# Editing an antibody Fv against an Oceanospirillum HPr domain-containing protein

Target sequence: MLDFTVMVTNSKGFHLRPASQLLQLVSKLEATVTLRHPASGRKADCRNMMALMLMSSPKDTEFVIEVMAECEAHELAAKAQIIKLFDNGFNEHS

Starting Fv, numbered sequentially along each chain: VH: QVQLQESGPGLVKPSQTLSLTCSFSGFSLSTSGSGVGWIRQPSGKGLEWLAHILWNDDKYYNPSLKSRLTISKDTSKNQVSLKITSVTAADTAVYFCAHLDKPRYYFSYWGQGTLVTVSS VL: DIQMTQSTSSLSASVGDRVTITCRASQSIKDLLNWYQQKPGKAVKLLIYYADLLQSGVPSRFSGSGSGTDYTLTISSLQQEDFATYFCQQLLSKPLTFGQGTKLEIK

Structure prediction before any mutation:
């Protein structure tokens, strides 16, 4: 199991479209992925769209991502893809 | 502004211990998400990772050099030190320290380097 | 250990050219690859992380691509200040390893 922090960098924040993109990414990964909001204690399985919708948060929100996969290489690959999605601001132009 | 500066002896005799210090500002090793690494470059050659230390005092060494390397930090002074024992001419290089971004595991900011020559 | 190979040690190009620099890993590194720029007497700069993400403050003429074992750094329109040595680095496993470097000479 591997955990790491990410930050919401897009101006509109973590909402329906970012949640859908995260779900779509995770559905292609060979990993179990949990999104946690440390400040509120909330968490969501990233394969559960309803749970992700309840994690809606503004720009600059910090989340913790937990990844569990069969081997470290798969965990690191999942981490890289998830960080890329957050660092690209969910491909949203403002 | 993240800044790092290496200091070292310039010249070291074979079989002695090489001691290097990295002084930094703009970040702290008392908080999560940071580390400092050491990388060296022999003249006209490639980069070689030596070691890094994280905020939680986790230490990682290049296996080919592990028996000769000791990395440590002084969080209150914003310094990281590297010692290399039993040096030879093969240890002649420019030595860099660099900030390690723990979540992304890249060397985000580097010092300008310090030359160490191992010579009789 | 994962070996990183930059098959071209030196490359010459003119200002305005499109330049590609290649890096090959001895096994799949799953986009866990960084690119660095080194100029004599200067601090090394991170250009690209995770194969294709541009580091803050790096000009947009730099880009990265590739997957699996084969990765490239591209400079879309070469500038005078781009002559340097470029290194790739894998971060999948320790020891962290660098390519041998590609020196870009502007002619």
């Amino acid at each position: 199991m591997l955990d790491f922090t990410v930050m919401v960098t897009n101006s509109k924040g973590f909402h329906l479209r970012p949640a859908s993109q995260l779900l779509q990414l995770v559905s292609k990964l060979e990993a179990t992925v949990t999104l946690r909001h440390p400040a509120s204690g909330r968490k969501a399985d990233c394969r559960n769209m309803m749970a992700l919708m309840l994690m809606s948060s503004p720009k600059d929100t910090e989340f913790v991502i937990e990844v569990m996969a069969e081997c470290e290489a798969h965990e690191l690959a999942a981490k890289a893809q998830i960080i890329k999605l957050f660092d690209n601001g969910f491909n949203e132009h403002s | 502004q993240v800044q790092l500066q290496e200091s070292g002896p310039g010249l070291v005799k074979p079989s002695q211990t090489l001691s290097l210090t990295c002084s930094f500002s703009g970040f702290s090793l008392s908080t999560s998400g940071s580390g400092v690494g050491w990388i060296r470059q022999p003249s006209g050659k490639g980069l070689e990772w030596l070691a890094h230390i994280l905020w939680n005092d986790d230490k990682y060494y290049n296996p080919s050099l592990k028996s000769r390397l000791t990395i440590s930090k002084d969080t209150s002074k914003n310094q990281v030190s590297l010692k290399i024992t039993s040096v030879t001419a093969a240890d002649t290089a420019v030595y860099f320290c660099a900030h390690l971004d723990k979540p992304r595991y890249y060397f985000s900011y580097w010092g300008q380097g310090t030359l160490v020559t191992v010579s009789s | 250990d994962i070996q990183m190979t930059q098959s071209t040690s030196s490359l010459s190009a003119s200002v305005g050219d499109r330049v590609t620099i290649t890096c090959r890993a001895s096994q799949s590194i799953k986009d866990l690859l960084n690119w660095y720029q080194q100029k004599p007497g200067k601090a090394v700069k991170l250009l690209i992380y995770y194969a294709d993400l541009l580091q803050s403050g790096v000009p947009s003429r730099f880009s990265g691509s590739g997957s699996g074992t084969d990765y490239t750094l591209t400079i879309s329109s070469l500038q005078q200040e781009d002559f340097a040595t470029y290194f790739c680095q894998q971060l999948l496993s320790k020891p962290l390893t660098f390519g041998q470097g590609t020196k870009l000479e502007i002619k």

All structures and binding outcomes here are computed predictions, not measurements.

## Step 1: Light-chain aspartate 31 to glutamate, aspartate 52 to glycine, leucine 92 to isoleucine

Q: Would these edits tighten or loosen the grip on the target?

A: Loosen it greatly, the prediction says, compared with the starting design, our first reference. There, light-chain Asp31 and Asp52 form salt bridges with target Lys84, while Leu92 touches target Ala73 and Leu76. The variant has no reliable pose, but glycine cannot keep a salt bridge, which may contribute.

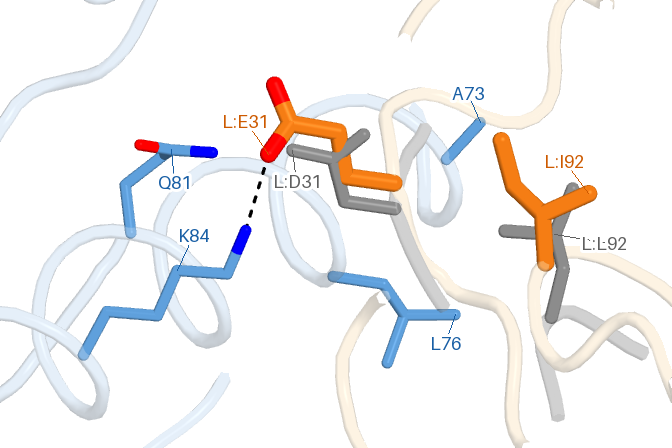
Light-chain aspartate 31 to glutamate and leucine 92 to isoleucine (old gray, new orange), with target Leu76 and Lys84 (blue). Each close-up shows one of several predicted models, with close polar atoms joined by dashes; a bond that most other predictions lack is treated as absent in the text.

## Step 2: Heavy-chain arginine 104 to leucine; light-chain leucine 32 to isoleucine, tyrosine 50 to phenylalanine

Q: Is this variant worth synthesizing, judging by its predicted binding?

A: No, it is predicted to bind far worse. In the reference, heavy-chain Arg104 pairs with target Asp87, light-chain Leu32 meets target Leu76 and Ala80, and light-chain Tyr50 covers target Ala80, Ile83 and Lys84. Losing the charge pair may hurt, though the variant's placement is uncertain.

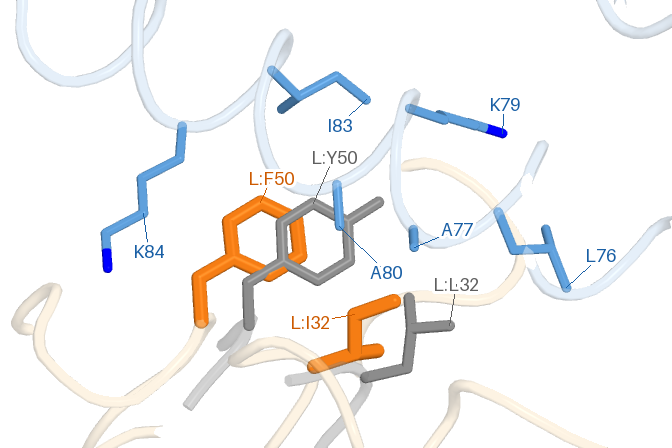
Light-chain tyrosine 50 to phenylalanine and leucine 32 to isoleucine, with target Leu76, Ala80 and Ile83.

## Step 3: Heavy-chain proline 103 to glycine; light-chain tyrosine 49 to leucine, tyrosine 50 to threonine

Q: Do these edits damage the interface?

A: Yes, predicted binding suffers badly. Heavy-chain Pro103 makes a backbone hydrogen bond with target Lys79, and light-chain Tyr49, in the framework, hydrogen-bonds to target Asp87. No dependable pose emerges; a floppier loop and two missing aromatic rings are possible causes.

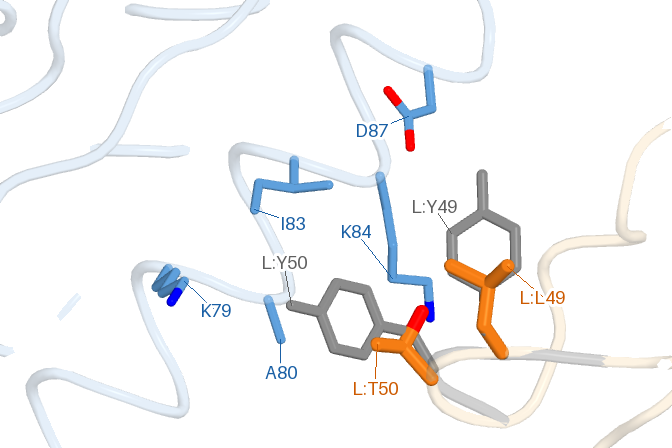
Light-chain tyrosine 50 to threonine and tyrosine 49 to leucine, overlaid on the reference pose with target Ile83 and Asp87.

## Step 4: Light-chain tyrosine 49 to tryptophan, tyrosine 50 to valine

Q: Would this pair tighten or loosen the grip?

A: Loosen it sharply, by prediction. The new contacts are unclear, but tryptophan lacks the hydroxyl suited to target Asp87, and valine offers the target helix less surface.

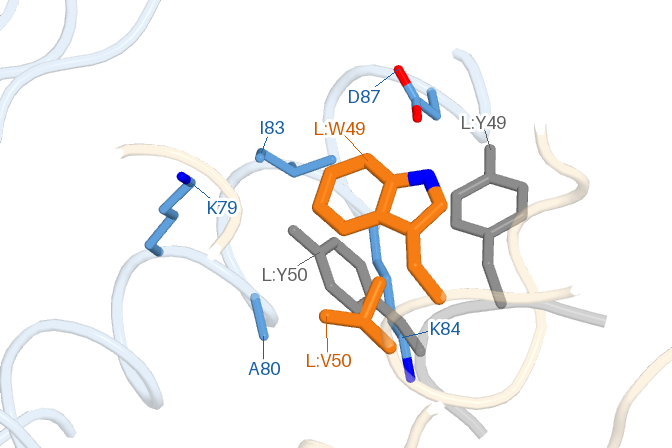
Light-chain tyrosine 50 to valine and tyrosine 49 to tryptophan, with target Ile83 and Asp87.

## Step 5: Heavy-chain proline 103 to aspartate, tyrosine 106 to leucine; light-chain leucine 53 to phenylalanine

Q: Is this variant worth making?

A: Probably not; predicted binding looks about unchanged, so the reference stays. Heavy-chain Asp103 gains target Phe4 and Thr5, while position 106 makes no steady contact either way. Light-chain Phe53 reaches beyond target Lys84 to Asp87 and Asn88. Perhaps offsetting this, light-chain Asp31 loses its salt bridge and Leu32 leaves target Ala80.

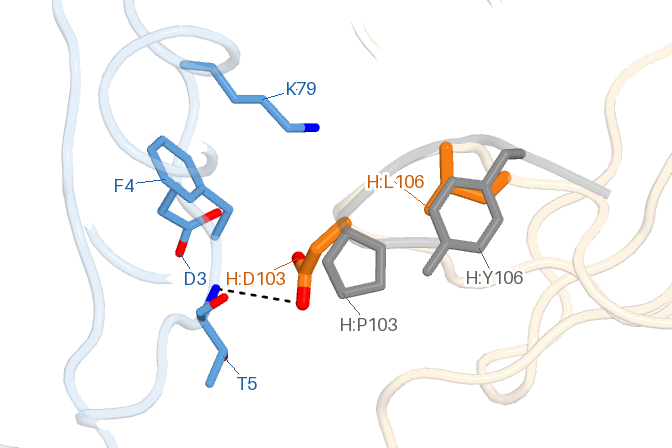
Heavy-chain proline 103 to aspartate and tyrosine 106 to leucine, with target Phe4 and Thr5.

## Step 6: Light-chain lysine 30 to tyrosine, aspartate 31 to glutamate, leucine 53 to methionine

Q: Does this combination harm the interface?

A: No, predicted binding benefits greatly, and this becomes the reference. In CDR-L1, Tyr30 lies against target His74 and Ala77, where lysine met Ala73 and Ala77. Light-chain Glu31 keeps the bonds to target Gln81 and Lys84, and light-chain Met53 adds target Asn88. The ring and flexible methionine may fit this helical surface better, though no edit is tested alone.

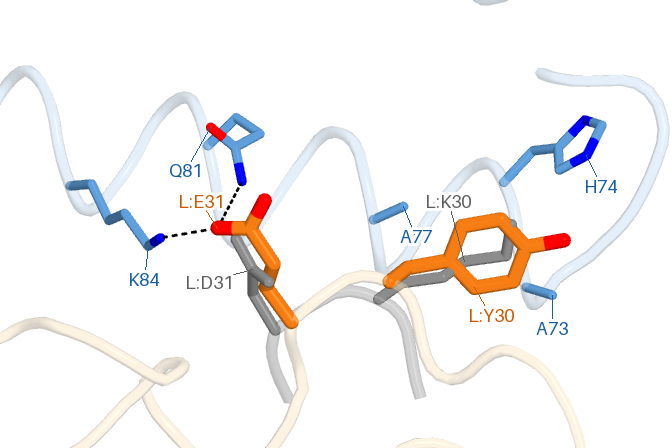
Light-chain lysine 30 to tyrosine and aspartate 31 to glutamate, with target His74, Ala77 and Lys84.

## Step 7: Light-chain tyrosine 30 to isoleucine, tyrosine 50 to tryptophan, methionine 53 to leucine

Q: Would the grip tighten or loosen?

A: It is predicted to loosen greatly. All three replaced residues rest on the target's helical face. Their shapes may matter, but without a trustworthy pose the contacts cannot explain the loss.

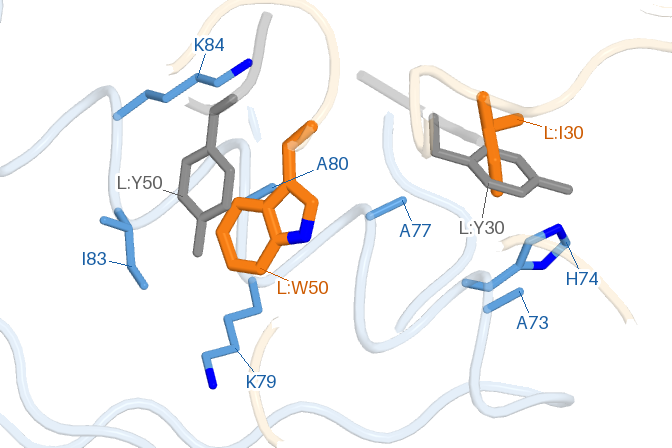
Light-chain tyrosine 50 to tryptophan and tyrosine 30 to isoleucine, with target His74 and Ile83.

## Step 8: Heavy-chain proline 103 to alanine; light-chain tyrosine 30 to glutamine, tyrosine 50 to lysine

Q: Does this variant merit synthesis?

A: No, expected binding is far worse. The pose is unresolved, but two packing rings disappear, and light-chain Lys50 could be repelled by target Lys84.

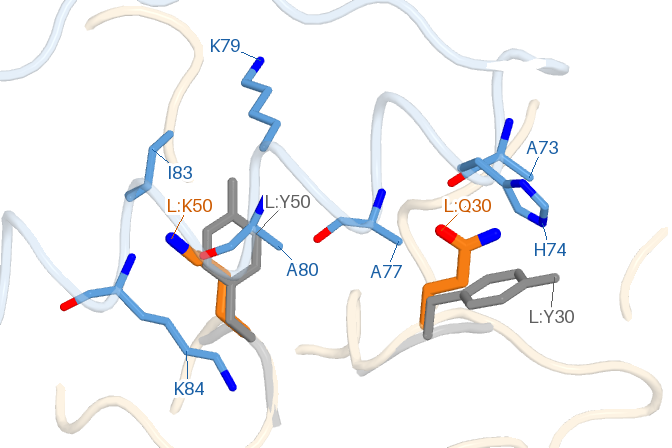
Light-chain tyrosine 50 to lysine and tyrosine 30 to glutamine, overlaid on the reference pose with target His74 and Lys84.

## Step 9: Light-chain glutamate 31 to aspartate, methionine 53 to leucine

Q: Do these reversions damage the interface?

A: Yes, computed binding suffers greatly. Light-chain Asp31 keeps the same bonds and Leu32 regains target Ala80, but light-chain Leu53 loses target Asn88. That modest shift hardly explains the drop. Still, light-chain Tyr30 remains, so at least one of the longer side chains appears to matter.

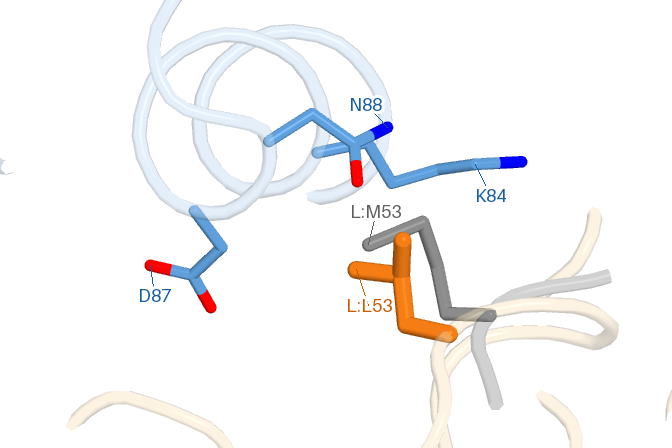
Light-chain methionine 53 to leucine, with target Lys84, Asp87 and Asn88.

## Step 10: Heavy-chain proline 103 to tryptophan, arginine 104 to tryptophan; light-chain methionine 53 to histidine

Q: Would these rings tighten or loosen the grip?

A: Loosen it severely, as modelled. No convincing pose forms. Adjacent tryptophans may crowd CDR-H3, and neither can replace arginine's salt bridge to target Asp87.

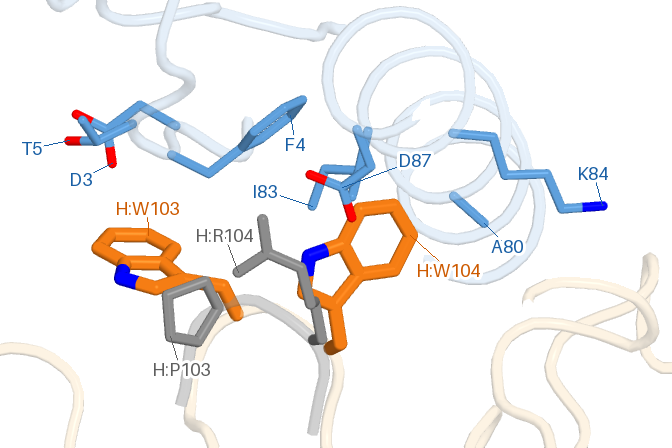
Heavy-chain proline 103 and arginine 104 to tryptophan, overlaid on the reference pose with target Phe4 and Asp87.

## Step 11: Heavy-chain proline 103 to leucine; light-chain glutamine 55 to alanine

Q: Is this one worth synthesizing?

A: Yes, likely: predicted binding improves, and both edits enter the reference. Heavy-chain Leu103 retains the backbone bond with target Lys79 and adds packing against Phe4 and Ile83, a hydrophobic pair that suits leucine. Light-chain position 55 has no stable target contact before or after, making leucine the likelier, though unproven, cause.

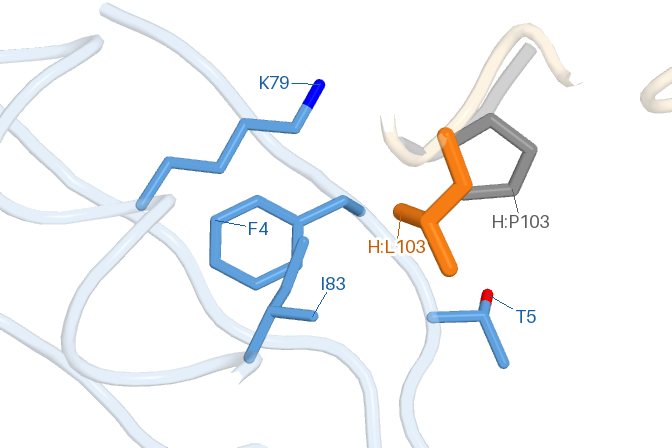
Heavy-chain proline 103 to leucine, with target Phe4, Lys79 and Ile83.

## Step 12: Heavy-chain leucine 103 to tryptophan, arginine 104 to asparagine; light-chain aspartate 52 to glutamate

Q: Do these edits hurt the interface?

A: Yes, predicted binding suffers. Heavy-chain Trp103 shifts to target Thr5, Val6 and Met7, while heavy-chain Asn104 trades target Ile83 and Asp87 for Lys79. Light-chain Glu52 keeps its salt bridge, but Tyr30 loses target Ala73 and His74. The rearranged CDR-H3 contacts may be responsible.

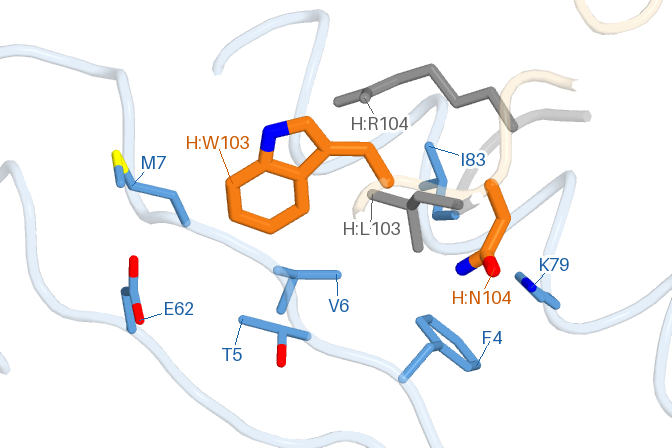
Heavy-chain leucine 103 to tryptophan and arginine 104 to asparagine, with target Thr5, Met7 and Lys79.

## Step 13: Heavy-chain leucine 103 to tryptophan; light-chain leucine 92 to tyrosine

Q: Would larger side chains tighten or loosen the grip?

A: Loosen it greatly, in the prediction. Heavy-chain Trp103 exchanges target Ile83 for Thr5. Light-chain Tyr92 adds target Leu76, but light-chain Tyr30 loses target His74 and Ala77, suggesting that the bulk disturbs existing packing.

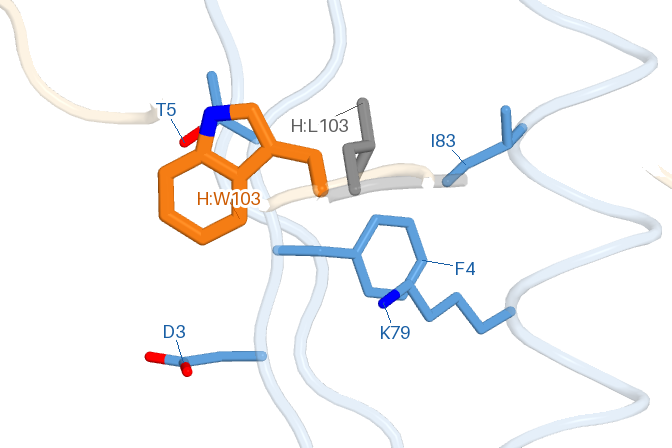
Heavy-chain leucine 103 to tryptophan, with target Phe4, Thr5 and Ile83.

## Step 14: Heavy-chain arginine 104 to lysine; light-chain tyrosine 50 to valine

Q: Going by predicted binding, is this pair worth making?

A: No, it is expected to bind far worse. Heavy-chain Lys104 preserves arginine's contacts, whereas light-chain Val50 misses target Ile83 and light-chain Tyr30 loses target His74. The missing ring is the likelier cause, though it is not isolated.

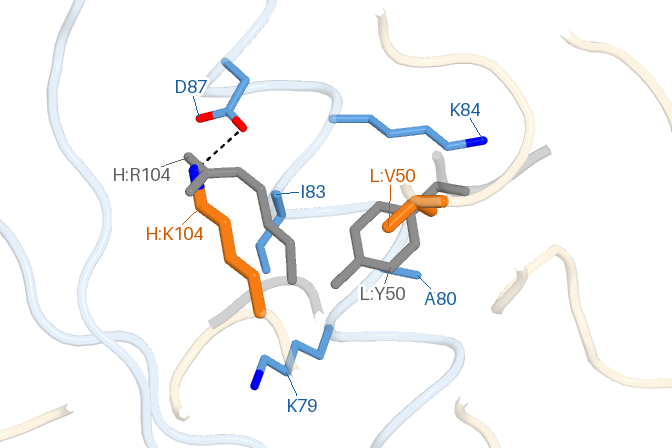
Light-chain tyrosine 50 to valine and heavy-chain arginine 104 to lysine, with target Ile83 and Asp87.

## Step 15: Heavy-chain arginine 104 to isoleucine; light-chain leucine 32 to phenylalanine

Q: Does this pair damage the interface?

A: Yes, modelled binding suffers greatly. The binder docks differently, with light-chain Phe32 meeting target Ala80, Ile83 and Lys84 instead of Leu76. Heavy-chain Ile104 only grazes target Asp87, and the lost salt bridge may contribute.

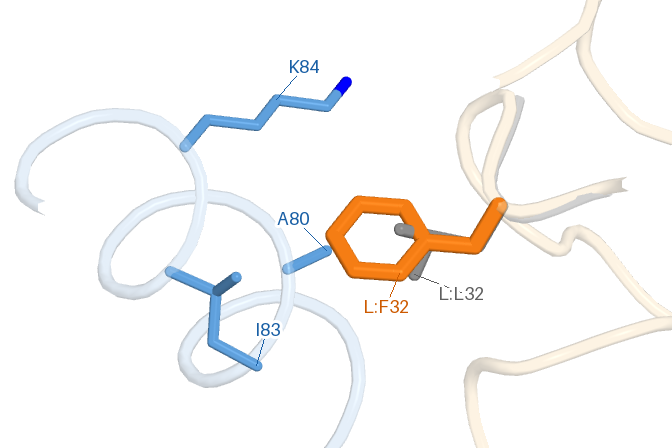
Light-chain leucine 32 to phenylalanine, with target Ala80, Ile83 and Lys84 and the reference overlaid on the new pose.

## What this target wants

The best design, from step 11, is predicted to bind far better than the start. It carries heavy-chain Leu103 and light-chain Tyr30, Glu31, Met53 and Ala55.

Final sequence: VH: QVQLQESGPGLVKPSQTLSLTCSFSGFSLSTSGSGVGWIRQPSGKGLEWLAHILWNDDKYYNPSLKSRLTISKDTSKNQVSLKITSVTAADTAVYFCAHLDKLRYYFSYWGQGTLVTVSS VL: DIQMTQSTSSLSASVGDRVTITCRASQSIYELLNWYQQKPGKAVKLLIYYADMLASGVPSRFSGSGSGTDYTLTISSLQQEDFATYFCQQLLSKPLTFGQGTKLEIK

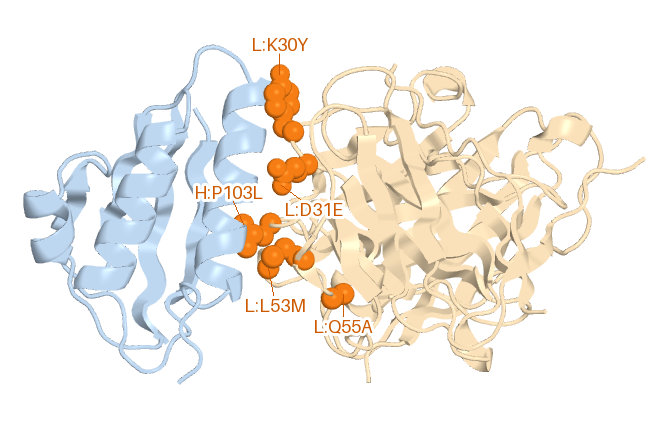
The final complex, target pale blue and binder pale orange, with side chains changed from the start as orange spheres.

The predictions favor packing along the target's helical face from Ala73 to Asn88. On the light chain, that means tyrosines at 30 and 50, flexible methionine at 53, and leucines at 32 and 92. Heavy-chain position 103 appears to suit a medium hydrophobic side chain spanning target Phe4 and Ile83.

They also favor complementary polar partners: light-chain Glu31 and Asp52 for target Lys84, and heavy-chain Arg104 and light-chain Tyr49 for target Asp87.

They disfavor replacing light-chain Tyr50 or heavy-chain Arg104, placing tryptophan at heavy-chain 103, and shortening light-chain Glu31 and Met53 together. Because every step combines edits, these single-position preferences remain inferences.